User: My target is an OmpR/PhoB-type domain-containing protein from an unclassified Azospirillum, and my binder is a nanobody.

Target: MEGVLSLGVFGLPHRQLEAVRAGAFELLDVSPDQAAAAPVAAFLLGWDGQAPAAARRVRGAGYGGPLIAALDGHNVDAIAAALAHGCDDAQAFPLHPRELAARIAAIRRRAAPPLRTRVRCGRLEIGRDGSDPLVDGKPLKVSPNCAKVLGIVAAARHPVPLPRIATALYGDDPPPSKTVNTYLCMLRSIMAAATGEDGWLALHDGGYVLHRPVG

Starting design: QVQLQESGGGLVQAGGSLRLSCAVSGSSISRLNMGWYRQAPGKQREFVASISFEGNTNYRDSVKGRFTISRDNAKNTVYLQMNSLKPEDTAVYYCNAWPPDLLGLGFGYNYWGQGTQVTVSS

A model of the two together, with the target as the first chain:
Amino acid sequence: MEGVLSLGVFGLPHRQLEAVRAGAFELLDVSPDQAAAAPVAAFLLGWDGQAPAAARRVRGAGYGGPLIAALDGHNVDAIAAALAHGCDDAQAFPLHPRELAARIAAIRRRAAPPLRTRVRCGRLEIGRDGSDPLVDGKPLKVSPNCAKVLGIVAAARHPVPLPRIATALYGDDPPPSKTVNTYLCMLRSIMAAATGEDGWLALHDGGYVLHRPVG
Amino acid sequence: QVQLQESGGGLVQAGGSLRLSCAVSGSSISRLNMGWYRQAPGKQREFVASISFEGNTNYRDSVKGRFTISRDNAKNTVYLQMNSLKPEDTAVYYCNAWPPDLLGLGFGYNYWGQGTQVTVSS
Repeated sequence: MEGVLSLGVFGLPHRQLEAVRAGAFELLDVSPDQAAAAPVAAFLLGWDGQAPAAARRVRGAGYGGPLIAALDGHNVDAIAAALAHGCDDAQAFPLHPRELAARIAAIRRRAAPPLRTRVRCGRLEIGRDGSDPLVDGKPLKVSPNCAKVLGIVAAARHPVPLPRIATALYGDDPPPSKTVNTYLCMLRSIMAAATGEDGWLALHDGGYVLHRPVG
Repeated sequence: QVQLQESGGGLVQAGGSLRLSCAVSGSSISRLNMGWYRQAPGKQREFVASISFEGNTNYRDSVKGRFTISRDNAKNTVYLQMNSLKPEDTAVYYCNAWPPDLLGLGFGYNYWGQGTQVTVSS
């Protein structure tokens, strides 16, 4: 059987899902806490009074894919809240399935930088190919695993939990997450020493991000 | 081409047990996350259990303690042991497989079996 795009859904009433059911999607009823474990191409979140907390739970659980708020109509406060709490888009539903597919693809394109593109974060340049990171154009010598950890975090659009970093680094047979935490500690020290600034690798909502330090 | 074939469904009385199997061809499951979902008429397909390629398991709250997912990489098969079955567990049960999301961009396509009917009579 050929592959199918699955959409996680939570908190959407039946009327909002009518058009999407007619599309070539498999709809999965998935709670926010389980979003990272679900095999979904995108997660649709019905936008009500509890939705900001649910959106943060989705991201806090480690879900880094497209997250779209499903609104009942135009609502500037709801749109702003959705985007502020980690949604990539906020749209009135029902939404035509071809439009939904196009918006998911657009979110994924923005998230998937070109293979040869280096990530820039202030004074840092970080390769996705495992090359040494650059500070002000000069190589920062780190172990190959440290360089890979930095590249994994830098390439992600959303915070990366330790288990996800371990999986990305080691694949099928990751060591205990304690080993990954050691690399993150070493990176924080090396980056602080090289730049004179702390905060390049920050913990947000249960995952690590690459941030330009404030200060 | 990854293909999944479920077996082991059937009719069982409340309180009974069933063991579902999902045989996978076209790829080794050692590199795949595996899961069980179920769908009752008129409802969206809902999560039941998953087991990552690392062996980490997750369960829907309503089945915790009653259902156990396991994998046998040598037989390229995943199992769902269902104990203490209730009428509300009645559904078509689907096995699925998907690769790890190593970049955190969300999952792409995943693969589904054809489903096996589980009916729990009162």

How does this design sit on the target?

Expert: It uses framework residues and CDR3. Numbering each chain sequentially, framework Tyr37, Gln44, Arg45 and Trp112 lie along the target strand from Glu26 to Asp29, with Arg45 forming a salt bridge to Glu26. In CDR3, Tyr109, Asn110 and Tyr111 follow the target's N-terminal segment, Trp98 rests on target Pro39, and Leu105 reaches target Arg108 and Ala111. All structures and binding effects here are computed, and no binder has been made or measured.

User: Estimate whether Asp101→Trp improves, impairs or maintains binding.

Expert: It is predicted to impair binding. Asp101 in CDR3 has no consistent target contact, yet with tryptophan there the binder cannot be placed reliably. The contacts do not explain why.

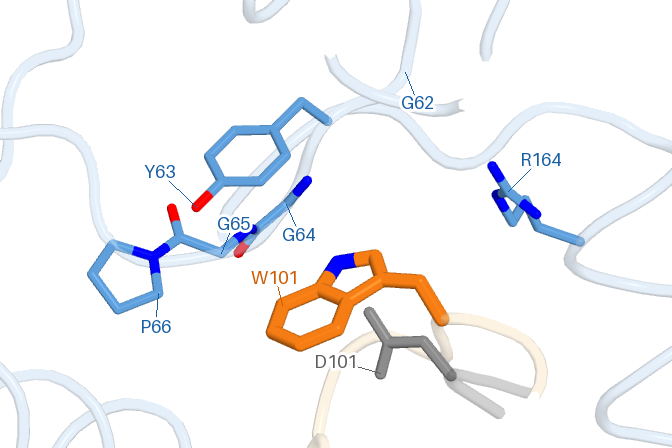
Asp101→Trp near target Gly62 to Pro66 and Arg164, with the old side chain gray, the new one orange and target residues blue. Throughout, dashed lines are the polar contacts of just the one model drawn; the description keeps to bonds found in a majority of the models.

User: Relative to the starting baseline, is Ser30→Phe/Tyr109→Asp a tighter or a looser binder?

Expert: Looser, by prediction. Ser30 in CDR1 has no regular partner, while Tyr109 lies against target Gly3, Val4 and Leu5. The variant has no dependable pose. A charge probably suits that nonpolar patch poorly, but either substitution could be responsible.

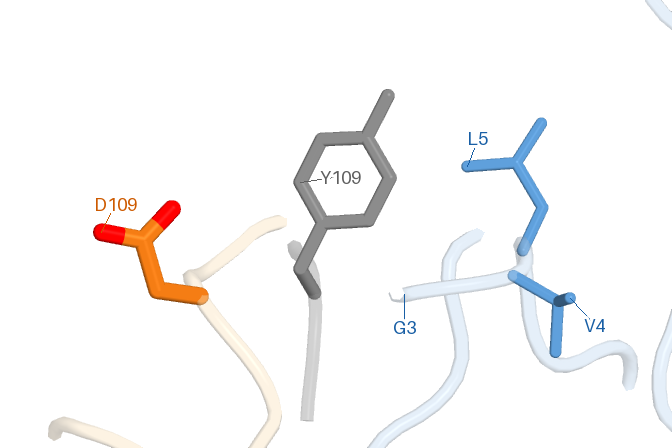
Tyr109→Asp beside target Gly3, Val4 and Leu5.

User: Up, down or flat: how does Trp98→Ile affect binding?

Expert: Down, as modelled. Trp98 leans on target Pro39, and with isoleucine no clear binding mode emerges. Aromatic rings stack well on proline, so the missing flat face may matter.

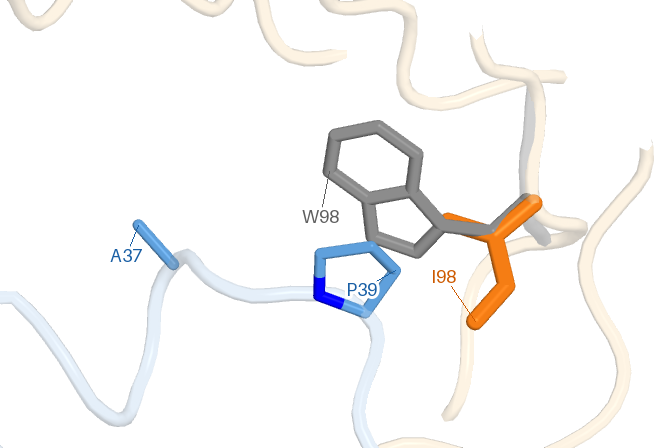
Trp98→Ile overlaid on the earlier pose, with target Ala37 and Pro39.

User: What would you anticipate from Asn110→Phe?

Expert: A predicted decline. Asn110 pairs its backbone with target Val4, hydrogen bonds to Ser6 and the Pro39 backbone, and packs against that proline. The variant's placement is uncertain, plausibly because phenylalanine is bulky and its ring cannot replace those side-chain hydrogen bonds.

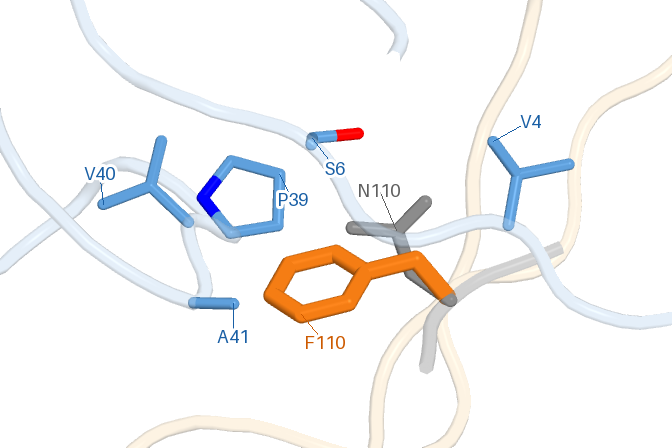
Asn110→Phe overlaid on the earlier pose, with target Val4, Ser6 and Pro39.

User: Does Phe53→Leu improve, impair or maintain binding?

Expert: It is expected to maintain it. Neither side chain at this CDR2 position keeps a steady hold on the target, which fits the unchanged result. The starting design remains the baseline.

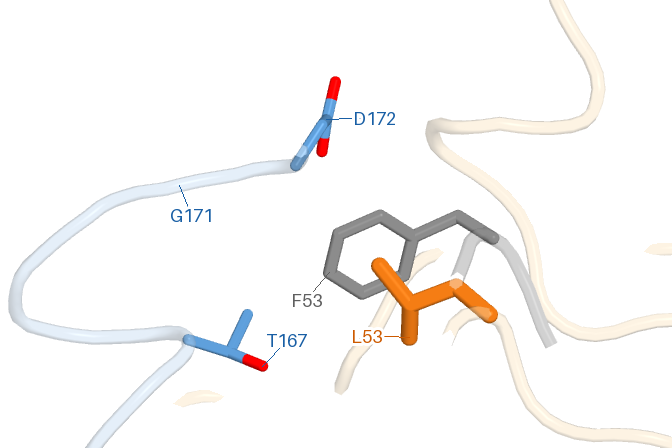
Phe53→Leu near target Thr167, Gly171 and Asp172.

User: Is Phe107→Ser tighter or looser than the baseline?

Expert: It is predicted to be much tighter, and becomes the baseline. Phe107 in CDR3 only grazes target Pro39, Val40, Ala41 and Arg108. Serine settles against Pro39 and Val40, pairs backbones with Val40, and hydrogen bonds to Arg108 through its own backbone. The large ring may have held the loop away, whereas a small side chain lets the main chain come within bonding distance.

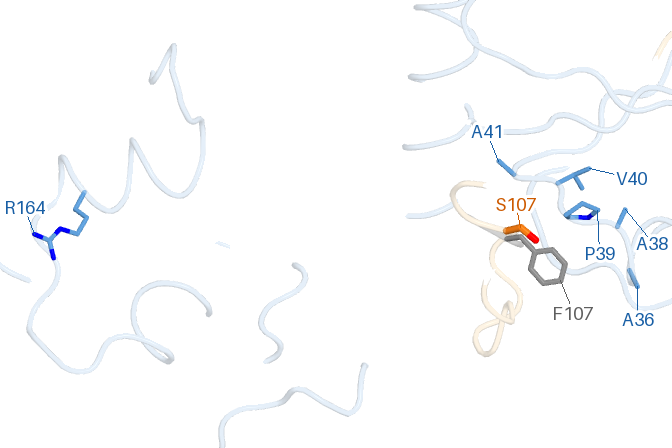
Phe107→Ser beside target Pro39, Val40 and Ala41.

User: Does Gly104→Val/Tyr111→Phe send binding up, down or leave it flat?

Expert: Sharply down, in the prediction. In the baseline, Gly104 makes a backbone hydrogen bond with target Gly65, and Tyr111 rests on target Glu2 and Gly3. The variant finds no convincing pose. Valine may crowd a close backbone approach, or the tyrosine hydroxyl may matter, and this pair cannot separate the two.

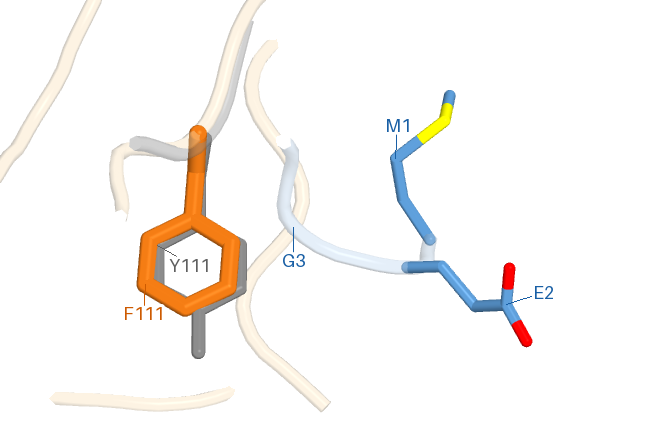
Tyr111→Phe overlaid on the earlier pose, with target Met1, Glu2 and Gly3.

User: What outcome would you expect from Leu105→Thr?

Expert: A decline in computed binding. Leu105 covers target Ala111 and Ala112 while its backbone bonds to Arg108. Threonine merely brushes target Gly64 to Pro66 and Arg108. Binder Trp112 gains packing on target Val4, but binder Ser107 loses it on Val40. The shorter, more polar side chain seems a poor match for the alanine patch.

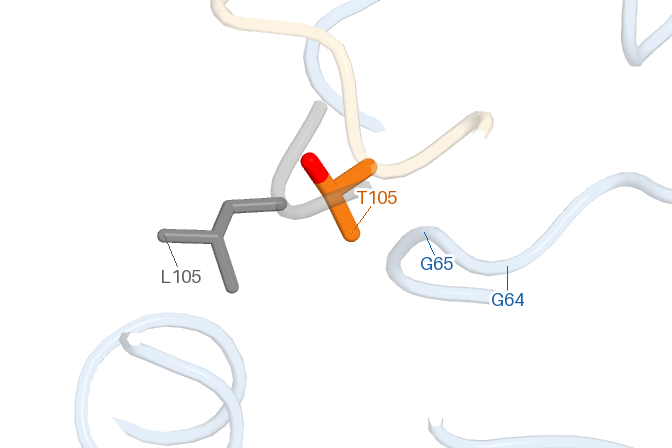
Leu105→Thr near target Gly64 and Gly65, with the old binder overlaid on the new pose.

User: Estimate the effect of Leu103→Asp/Gly108→Leu.

Expert: It is expected to impair binding. Position 103 has no lasting contact before or after. Binder Gly108 skims target Val4, Leu5 and Arg108, and leucine packs against the latter two. However, binder Gly106 and Ser107 lose their backbone bonds to target Arg108, and Ser107 stops packing on Val40, though it gains a backbone bond with Ala41. Added bulk may disturb the loop, but the new charge could also contribute.

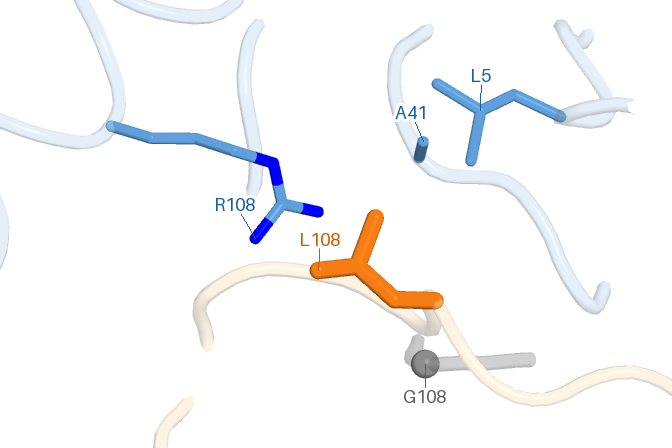
Gly108→Leu with target Leu5, Ala41 and Arg108.

User: Is Leu105→Ala a tighter or a looser binder?

Expert: Looser, as modelled. Alanine gives up leucine's contacts, only grazing target Val40, Gly65 and Arg108, and the pose shifts. Binder Ser107 loses its backbone bond with target Val40, and both it and Tyr37 come off target Pro39. New contacts from binder Gly108 to target Ser6 and Trp112 to Val4 apparently do not compensate. Together with threonine, this suggests that leucine's nonpolar reach anchors the loop.

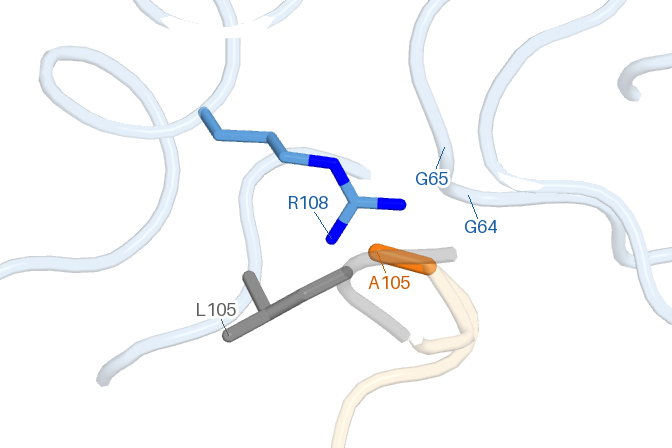
Leu105→Ala near target Gly64, Gly65 and Arg108, with the old binder overlaid on the new pose.

User: Up, down or flat for Asn110→Ser?

Expert: Up, by prediction, so it joins Ser107 in the baseline. Serine keeps the backbone pairing with target Val4, the bond to Ser6 and the packing on Pro39, but trades a hydrogen bond to the Pro39 backbone for one to the Val4 backbone. Binder Ser50 and Trp98 also pick up target Ala37. Given the phenylalanine result, this site appears to prefer a small polar residue.

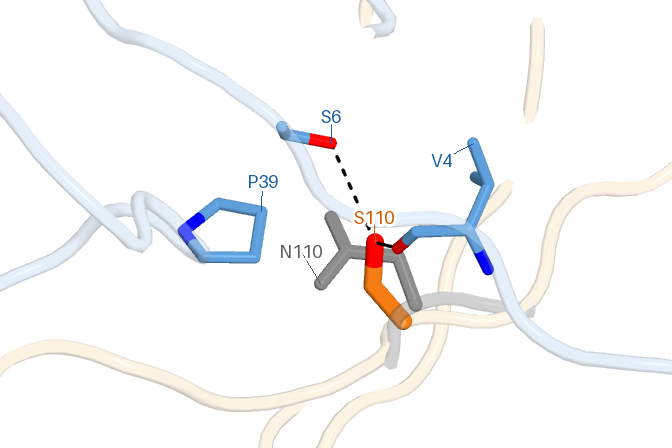
Asn110→Ser with target Val4, Ser6 and Pro39, the old binder overlaid on the new pose.

User: What would you anticipate from Leu102→Ile?

Expert: Essentially no change in predicted binding. Leu102 in CDR3 has no consistent partner, while isoleucine lies against target Arg164. An extra contact need not bring a benefit, and the baseline stays as it is.

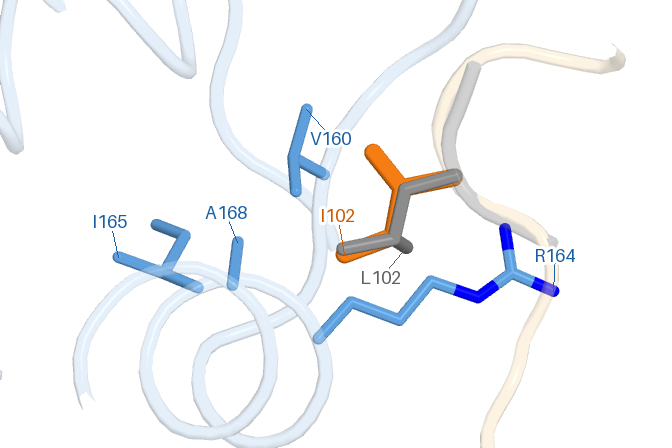
Leu102→Ile near target Arg164 and Ala168, with the old binder overlaid on the new pose.

User: Does Leu102→Ile/Gly106→Pro improve, impair or maintain binding?

Expert: It is predicted to improve binding, and both substitutions enter the baseline. Ile102 now meets target Ala168. Pro106 keeps glycine's backbone bond to target Arg108 and adds packing on Tyr63. Binder Leu105 gains packing on target Arg108 and binder Gly108 pairs with target Ser6, while the recent Ala37 contacts and binder Tyr37's contact with Pro39 disappear.

Since isoleucine alone changes little, proline probably drives the gain, perhaps by stiffening the loop and facing the tyrosine ring. It could still depend on isoleucine being present.

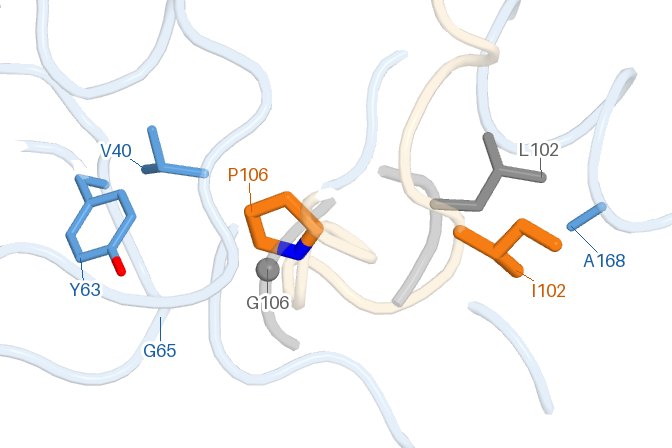
Gly106→Pro and Leu102→Ile with target Val40, Tyr63, Gly65 and Ala168, the old binder overlaid on the new pose.

User: Relative to that baseline, is Tyr109→Ala tighter or looser?

Expert: It is computed to be far looser. Tyrosine spans target Gly3, Val4 and Leu5, whereas alanine hardly reaches the latter two. Binder Pro106 gains a contact with target Gly65, but that seems little recompense for losing the ring's broad surface.

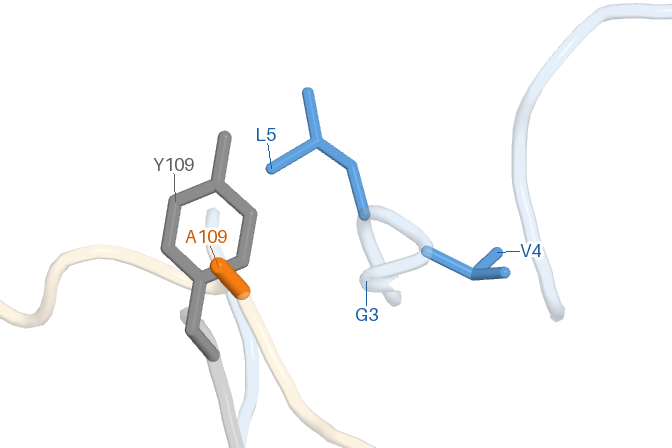
Tyr109→Ala beside target Gly3, Val4 and Leu5.

User: Up, down or flat: how does Arg31→Pro/Trp98→Phe fare?

Expert: Predicted binding goes down. Position 31 in CDR1 has no stable contact in either form. Phe98 retains tryptophan's packing on target Pro39 and adds Ala38, while binder Tyr37 gains target Pro39 and Pro106 gains Gly65. These contacts do not account for the decline, and neither substitution can be singled out.

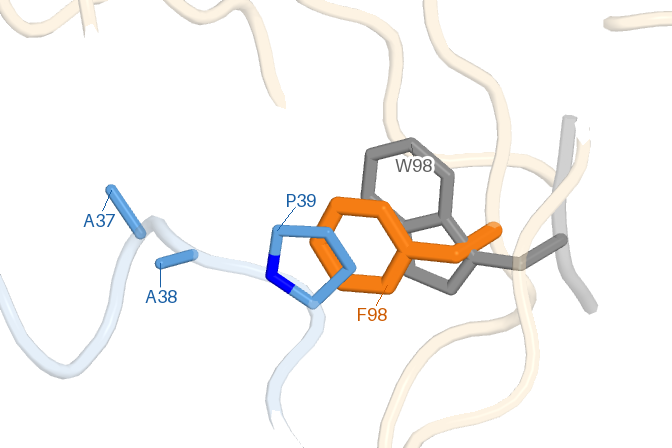
Trp98→Phe beside target Ala37, Ala38 and Pro39.

User: What would you expect from Tyr111→Ile?

Expert: A predicted improvement, which is carried into the baseline. By now Tyr111 only brushes target Met1, whereas isoleucine packs against Met1 and Glu2. Farther away, binder Arg31 gains a salt bridge with target Asp172, and binder Glu54 bonds to target Thr167 and rests on Pro174. The compact side chain may fit the N-terminus better and let CDR1 and CDR2 settle closer.

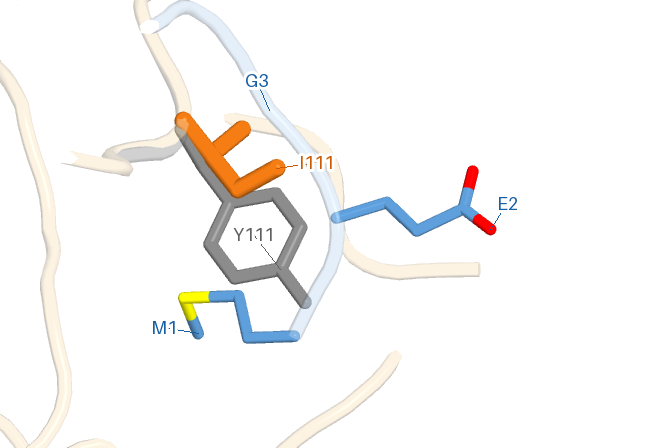
Tyr111→Ile with target Met1, Glu2 and Gly3, the old binder overlaid on the new pose.

User: Estimate whether Gly104→Asp improves, impairs or maintains binding.

Expert: As modelled, it impairs binding. Gly104 forms backbone hydrogen bonds with target Gly64 and Gly65, while aspartate makes only glancing contact there and at Ala156 to His158. Binder Phe53, Glu54 and Pro106 also lose packing on target Asp172, Pro174 and Tyr63, respectively. The close backbone approach may need glycine, which would also fit the earlier variant containing Val104.

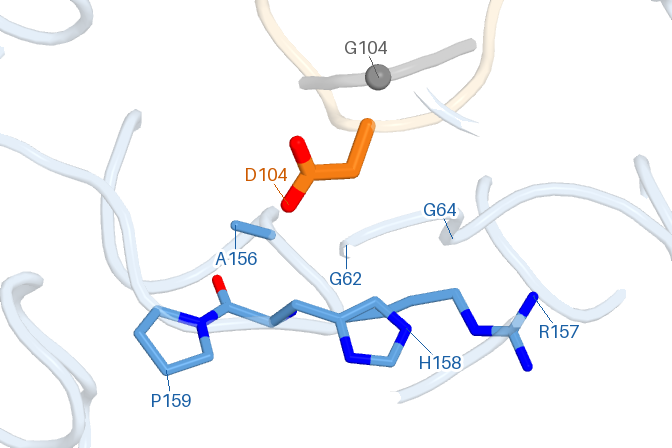
Gly104→Asp near target Gly62, Gly64 and Ala156 to Pro159.

User: Which design is best overall?

Expert: The one carrying Leu102→Ile/Gly106→Pro/Phe107→Ser/Asn110→Ser/Tyr111→Ile, all in CDR3. It is predicted to bind far better than the start, with a confidently modelled interface.

Final design: QVQLQESGGGLVQAGGSLRLSCAVSGSSISRLNMGWYRQAPGKQREFVASISFEGNTNYRDSVKGRFTISRDNAKNTVYLQMNSLKPEDTAVYYCNAWPPDILGLPSGYSIWGQGTQVTVSS

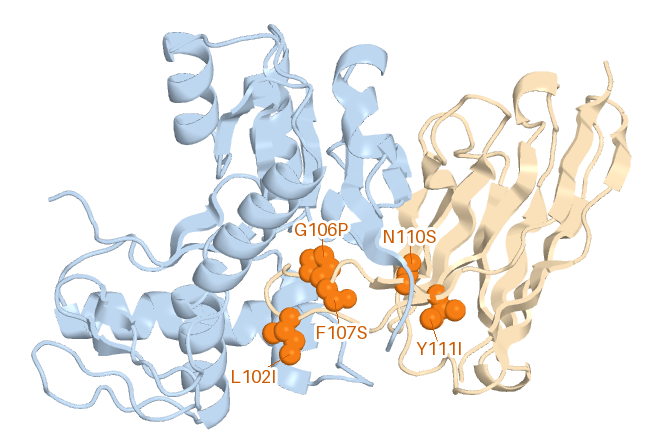
The final complex, with the target pale blue, the binder pale orange and side chains that differ from the start as orange spheres.

User: What does this target want from a binder?

Expert: The predictions favor a CDR3 that brings its backbone close to the target. That means glycine at 104 against target Gly64 and Gly65, serine at 107 near the Pro39 loop, and serine at 110 beside target Val4. Keeping glycine at binder position 108, which pairs with target Ser6, is probably also useful.

Around these, they favor nonpolar packing: Leu105 on target Arg108 and Ala111, Pro106 on Tyr63 with Ile102 on Ala168, Trp98 on Pro39, Ile111 on Met1 and Glu2, and especially Tyr109 across Gly3 to Leu5. The framework contacts along target Glu26 to Asp29 persist, though no variant probes them.

They disfavor shortening binder Leu105 or Tyr109, placing a large ring at 101, 107 or 110, replacing Trp98 with isoleucine, and adding a side chain at 104.